Nanobody variants against a Pseudoalteromonas multidrug resistance operon repressor

An alanine on a strand of the target, the multidrug resistance operon repressor from Pseudoalteromonas, offered the starting nanobody both a backbone hydrogen bond and a small nonpolar surface. The rest of the site combined strand residues with a helix bearing leucine, lysine and glutamine. All structures and binding outcomes here came from computation, and none from experiment.

Target sequence: MKIDLEHFLPYQLNQMANHISDDFARVYQQKYDLTIPQWRVLANLAQYGKSSAKDLCTQANMDKSTVSRAIKSLLQRGYIEAELNQQDKRVTQVMLNEQGNAIYKLIAHDAQNWEAQLAKKFTKQQQAQLLNLLKELKGAL

Starting nanobody: QLQLVESGGGLVQAGGSMRLSCAASRNVDLPQKGWHRQAPGKQRELVAKILFGGTSYADSVKGRFTISRDNTKNTVYLQMNSLKVEDTAVYYCAAFLVEELRFYWGQGTQVTVSS

Computed backbone of the complex, before any changes:
Amino acid sequence: MKIDLEHFLPYQLNQMANHISDDFARVYQQKYDLTIPQWRVLANLAQYGKSSAKDLCTQANMDKSTVSRAIKSLLQRGYIEAELNQQDKRVTQVMLNEQGNAIYKLIAHDAQNWEAQLAKKFTKQQQAQLLNLLKELKGAL
Amino acid sequence: QLQLVESGGGLVQAGGSMRLSCAASRNVDLPQKGWHRQAPGKQRELVAKILFGGTSYADSVKGRFTISRDNTKNTVYLQMNSLKVEDTAVYYCAAFLVEELRFYWGQGTQVTVSS
């Protein structure tokens, strides 16, 4: 018996996630010269605040080398800073600085517009069904 | 193993000037460097930091202290002018090593400002 990839959820979900991520990246790559990993680090820092590189790997589902390269570039671009965790000074954290917060807000605005345009291709019932099925799938794993 | 070595501390009279230096033992990528200080009985605090594209300073030292770097010597400097007694502290050099995702610290150098 062979697997039909067109109907195999692990393959289809991974392919769709990559396609969505690539299409969304057009929102910020040329305009702000940011890569997908760099955007993911910015977005997770905005969402969760100061974070270690280990936290970012988990939050963004990226390996350590990818996170490290993104952090290096964002530090060099002046969007983030590093500091020690005040409760555990053996742990280093990174955070958005003022410039990083500013660029995140601009991209977040464009991201909301991009998502709204994508959502117009579906009825509200279809959108609710999709989100509910994704939630049910997550709960079954 | 990366080492940071501070120099230039000592005794100075209020109103005077002093320059601290911090040399890195290896030519590695250190995109964030800075100076912290710890006064007796207080927590260590950030004094100044330098990144590509900019510097920032604690409010208490703005206009008096200047951070700079010489990448050819792997060295960061802190020029301290118009020194005050409350600037008395152990000053520590810090650098963020991206390869290891952690800070490295120097041993500290004492700066004492007498009235």

Residues were numbered sequentially along each chain, not by an antibody scheme. The alanine, target Ala82, met binder Gln32 in CDR1 and Phe96 and Phe103 in CDR3. Binder Asp29 and Lys49 formed salt bridges with target Lys72 and Glu81, respectively, and framework Trp105 lay against target Leu84.

Round 1 changed binder Phe52 to Val in CDR2, where the ring had rested on Gln76 of the target helix. Placed in the starting design, the replacement shifted predicted binding favorably, and the variant became the running best. Valine still touched Gln76, which suggested that a compact side chain suited this polar helix end better than a bulky ring.

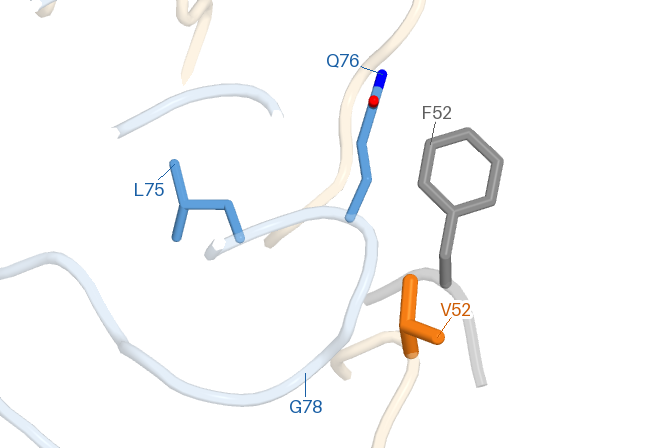
Phe52 to Val, with the old side chain in gray, the new one in orange, and target Leu75, Gln76 and Gly78 in blue. These views use one predicted model apiece and draw its polar contacts as dashes; the text goes by what most predictions agree on, which may be fewer bonds.

Round 2 changed binder Phe103 to Trp. The phenylalanine had lain across target Ala82, Glu83, Leu84 and Thr92. Following the replacement, the modelled complex was about equally stable, and Phe103 stayed. Tryptophan kept those partners except Thr92, while binder Gln32 gained contact with target Glu81 and binder Leu101 left target Ile71. The gains and losses may have cancelled.

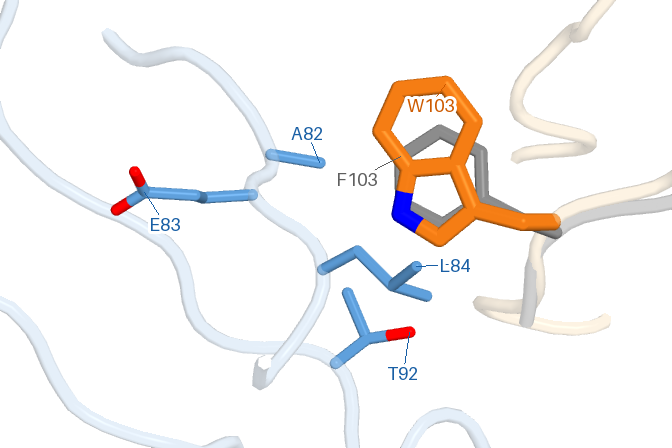
Phe103 to Trp, with target Ala82, Glu83, Leu84 and Thr92.

Round 3 changed binder Gln32 to Val. The glutamine had touched target Ala82 and hydrogen-bonded to its backbone. Under this replacement, the predicted interface became far weaker, and the variant could not be placed reliably on the target. Valine has no side-chain amide, so loss of that hydrogen bond was the likely cause.

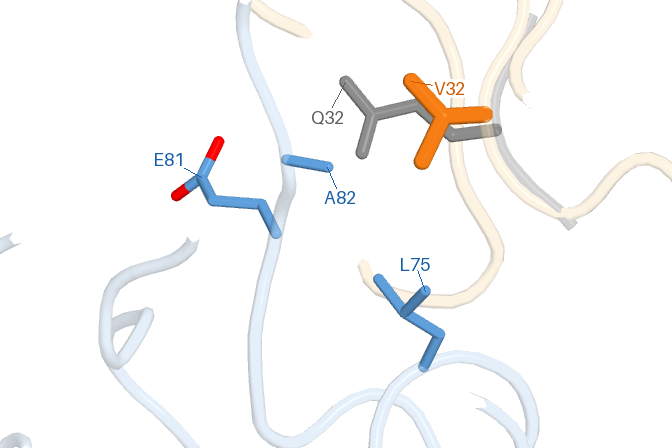
Gln32 to Val, with target Leu75, Glu81 and Ala82.

Round 4 changed binder Gln32 to Phe, putting a ring where the amide had met target Ala82. In the running best, it shifted computed binding very unfavorably. No dependable bound arrangement emerged. A larger nonpolar surface apparently could not stand in for the hydrogen bond.

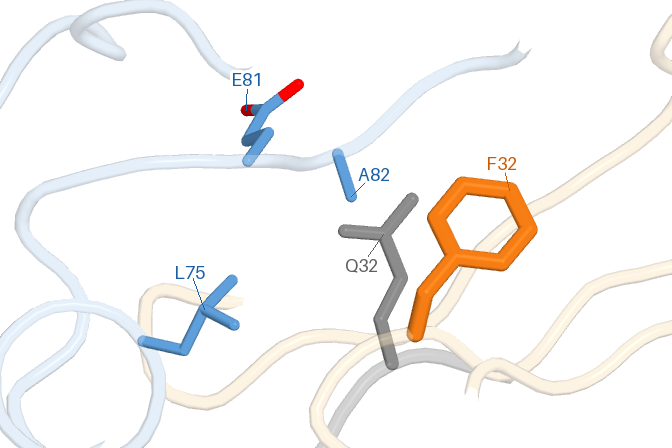
Gln32 to Phe, laid onto the earlier design's pose, with target Leu75, Glu81 and Ala82.

Round 5 changed binder Phe103 to Asn, exchanging the ring over target Ala82, Glu83, Leu84 and Thr92 for a small amide. Afterward, the complex was predicted to be less stable. Asparagine touched Leu84 and Thr92, hydrogen-bonded to the Glu83 backbone and made a backbone hydrogen bond with Thr92. Binder Gln32, His36 and Arg44 also picked up target Glu81, Leu84 and Gln86, respectively. The added contacts did not help, perhaps because the amide had to shed water to enter the interface.

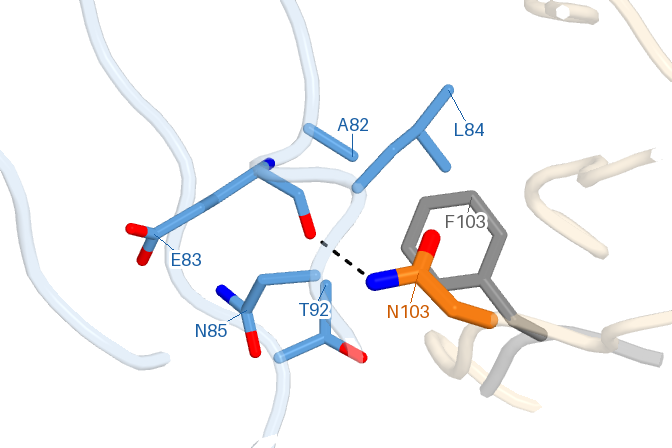
Phe103 to Asn, with target Ala82, Glu83, Leu84, Asn85 and Thr92.

Round 6 changed binder Phe103 to Gly, removing the side chain from that same strand surface. The modelled interface became neither clearly stronger nor weaker, and the running best stood. Glycine made only a backbone hydrogen bond with target Thr92, while binder Leu101 lost its own. Binder Arg44 and Trp105 reached target Gln86, which may have offset the missing ring.

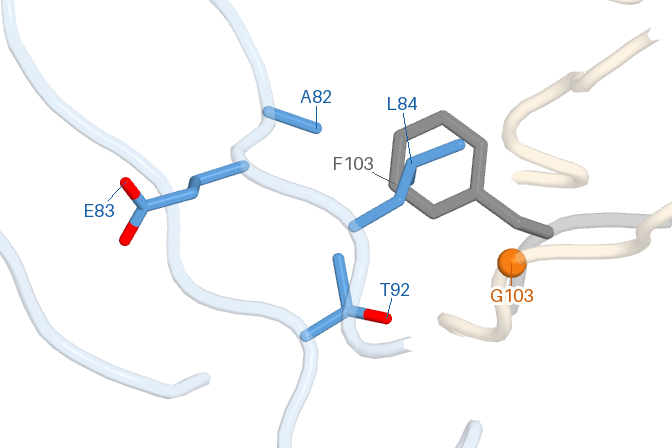
Phe103 to Gly, with target Ala82, Glu83, Leu84 and Thr92.

Round 7 changed binder Phe103 to Tyr, adding a hydroxyl to the ring that covered target Ala82, Glu83, Leu84 and Thr92. Introduced into the running best, it moved predicted binding in an unfavorable direction. The variant's position on the target was uncertain, so no contacts could explain the result. The hydroxyl may have lacked room or a partner.

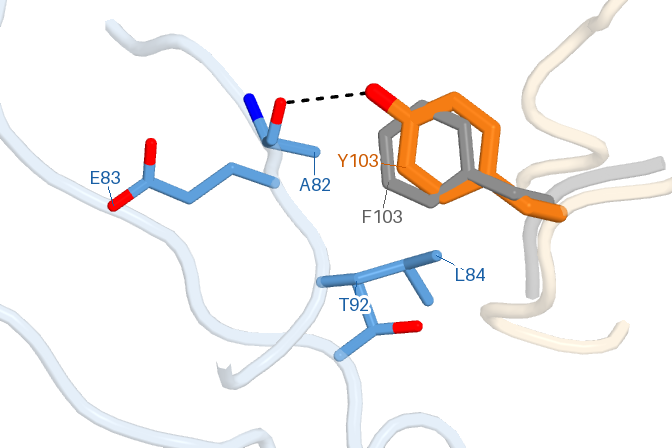
Phe103 to Tyr, with target Ala82, Glu83, Leu84 and Thr92.

Round 8 changed binder Phe103 to Ile, trading the flat ring on the target strands for a branched aliphatic group. Following this replacement, the computed complex was less stable. Isoleucine touched target Glu83, Leu84 and Thr92, with a backbone hydrogen bond to Thr92, but missed Ala82, and binder Leu51 left target Glu81. Glycine had also missed Ala82 without penalty, so an awkward shape seemed likelier than that loss alone.

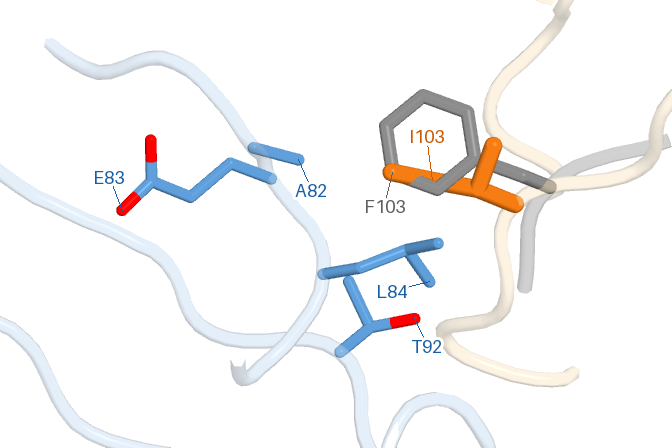
Phe103 to Ile, with target Ala82, Glu83, Leu84 and Thr92.

Round 9 changed binder Lys49 to Arg in CDR2, at the salt bridge with target Glu81. With arginine there, the predicted interface became weaker, and Lys49 was retained. The salt bridge persisted, so the contacts did not account for the decline. The broader guanidinium group may have fitted less well than lysine's compact amine.

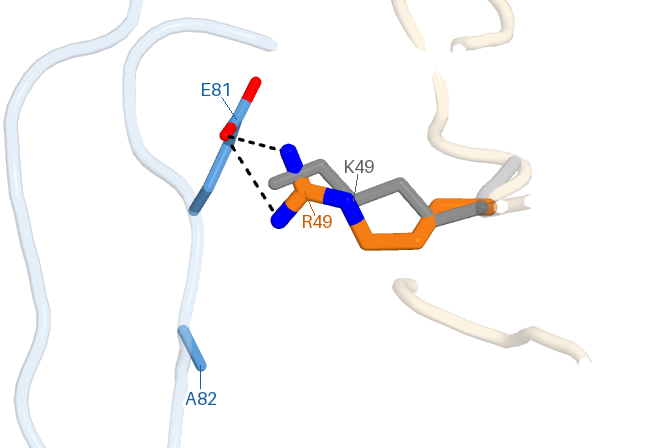
Lys49 to Arg, with target Glu81 and Ala82.

Round 10 changed binder Phe103 to Leu, again opposite target Ala82, Glu83, Leu84 and Thr92. Placed in the running best, it shifted modelled binding unfavorably. Leucine made the same contacts as isoleucine, and binder Leu101 lost its backbone hydrogen bond with target Thr92. Hydrophobicity alone appeared insufficient at this position.

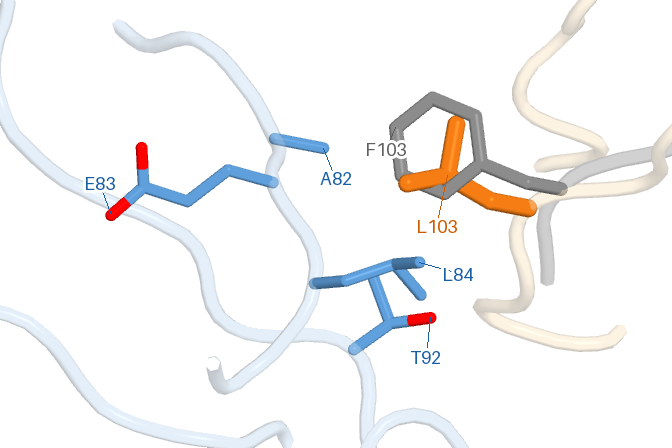
Phe103 to Leu, with target Ala82, Glu83, Leu84 and Thr92.

Round 11 changed binder Phe96 to Ser. The ring had spanned target Leu75 on the helix and Ala82 and Thr92 on the strands. After the replacement, the complex was predicted to be far less stable, and its geometry could not be trusted. A small polar side chain probably left this largely nonpolar patch uncovered.

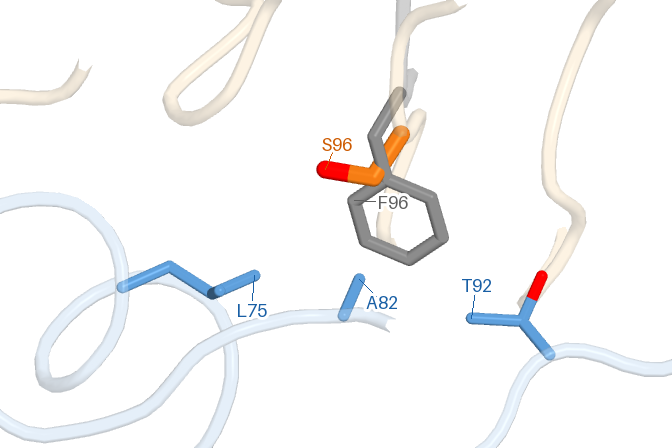
Phe96 to Ser, with target Leu75, Ala82 and Thr92.

Round 12 changed binder Gln32 to Leu, swapping the side chain bonded to the target Ala82 backbone for a nonpolar one of similar size. Under this replacement, the computed interface became far weaker, with no reliable placement of the binder. Taken with valine and phenylalanine, the result pointed to hydrogen bonding, more than size, as the requirement here.

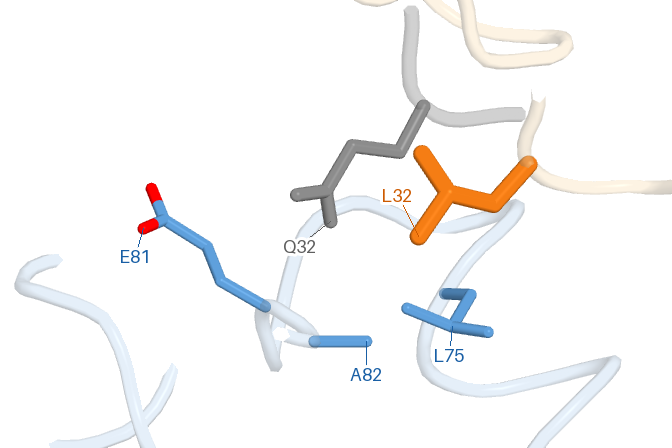
Gln32 to Leu, with target Leu75, Glu81 and Ala82.

Round 13 changed binder Phe96 to Leu, where the ring had met target Leu75, Ala82 and Thr92. In the running best, it shifted predicted binding favorably, and it was carried forward with Val52. Leucine held Leu75 and Ala82, while binder Leu101 took over the contact with Thr92. Given the serine result, the position seemed to need nonpolar bulk, with leucine fitting between helix and strand more easily than a rigid ring.

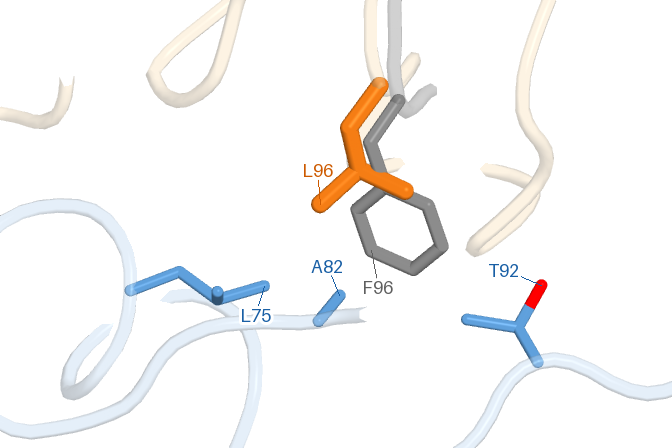
Phe96 to Leu, with target Leu75, Ala82 and Thr92.

Round 14 changed binder Val98 to Leu in CDR3. The valine had touched only target Lys72. Following the replacement, the modelled complex was more stable, and Leu98 joined the running best. Leucine reached target Lys72, Leu75 and Gln76, and binder Leu101 also settled against Lys72. Binder Asp29 lost its hydrogen bond and packing with Gln76, and binder Leu51 left target Glu81, but fuller coverage of the helix apparently outweighed these losses.

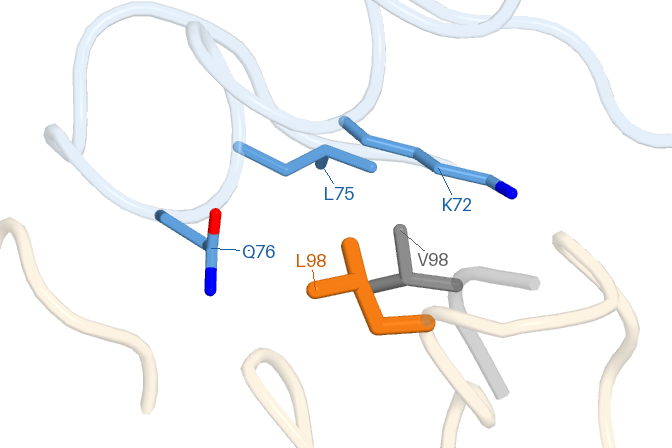
Val98 to Leu, with target Lys72, Leu75 and Gln76.

Round 15 changed binder Gly53 to Thr in CDR2, where glycine had only grazed target Gly78 and Gln99. The predicted interface became neither appreciably stronger nor weaker, and Gly53 stayed. Threonine sat against both residues, and binder Leu51 regained target Glu81. These contacts may have been too peripheral to matter.

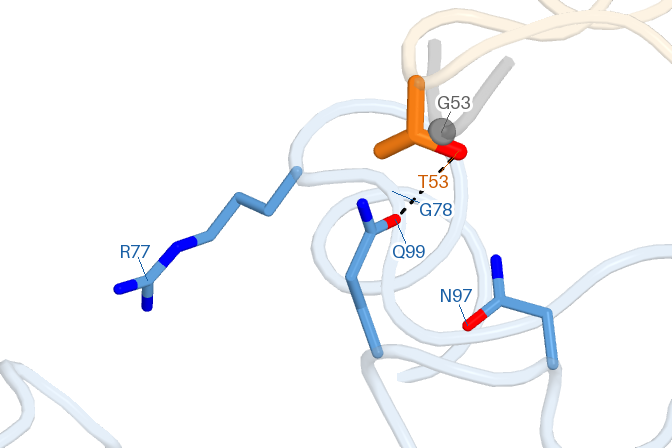
Gly53 to Thr, with target Arg77, Gly78, Asn97 and Gln99.

The best design overall combined Phe52 to Val, Phe96 to Leu and Val98 to Leu. Its predicted binding was far better than that of the starting nanobody, and its interface was modelled with confidence.

Final nanobody: QLQLVESGGGLVQAGGSMRLSCAASRNVDLPQKGWHRQAPGKQRELVAKILVGGTSYADSVKGRFTISRDNTKNTVYLQMNSLKVEDTAVYYCAALLLEELRFYWGQGTQVTVSS

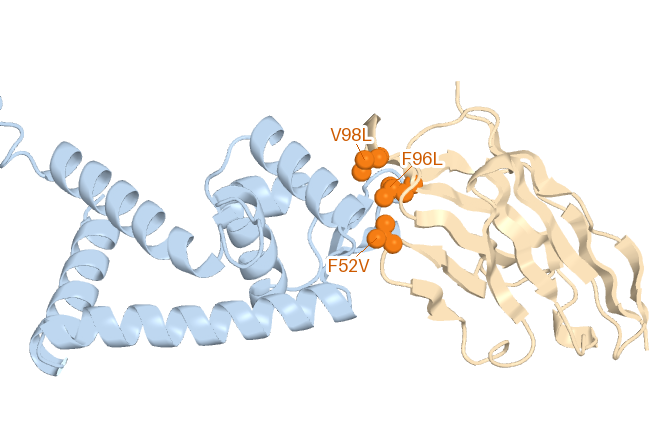
The final complex, with the target in pale blue, the binder in pale orange and the side chains that differ from the start as orange spheres.

Against this target, the predictions favored specific polar contacts on the strand together with aliphatic packing along the helix. On the binder, that meant Gln32 to hydrogen-bond with the target Ala82 backbone and Lys49 to pair with target Glu81. It also meant Leu96 between target Leu75 and Ala82, Leu98 along target Lys72, Leu75 and Gln76, and a compact Val52, which ended beside target Gly78. Binder Phe103 covered the strand from Ala82 to Leu84, supported by binder Leu101 and Trp105, neither of which was varied.

The predictions disfavored nonpolar residues at binder position 32, serine at 96, arginine at 49, and asparagine, tyrosine, isoleucine or leucine at 103. Tryptophan and glycine at 103 were both tolerated without gain, so no simple size rule described that position. Extra contacts alone, as with Asn103 or Thr53, did not ensure better predicted binding.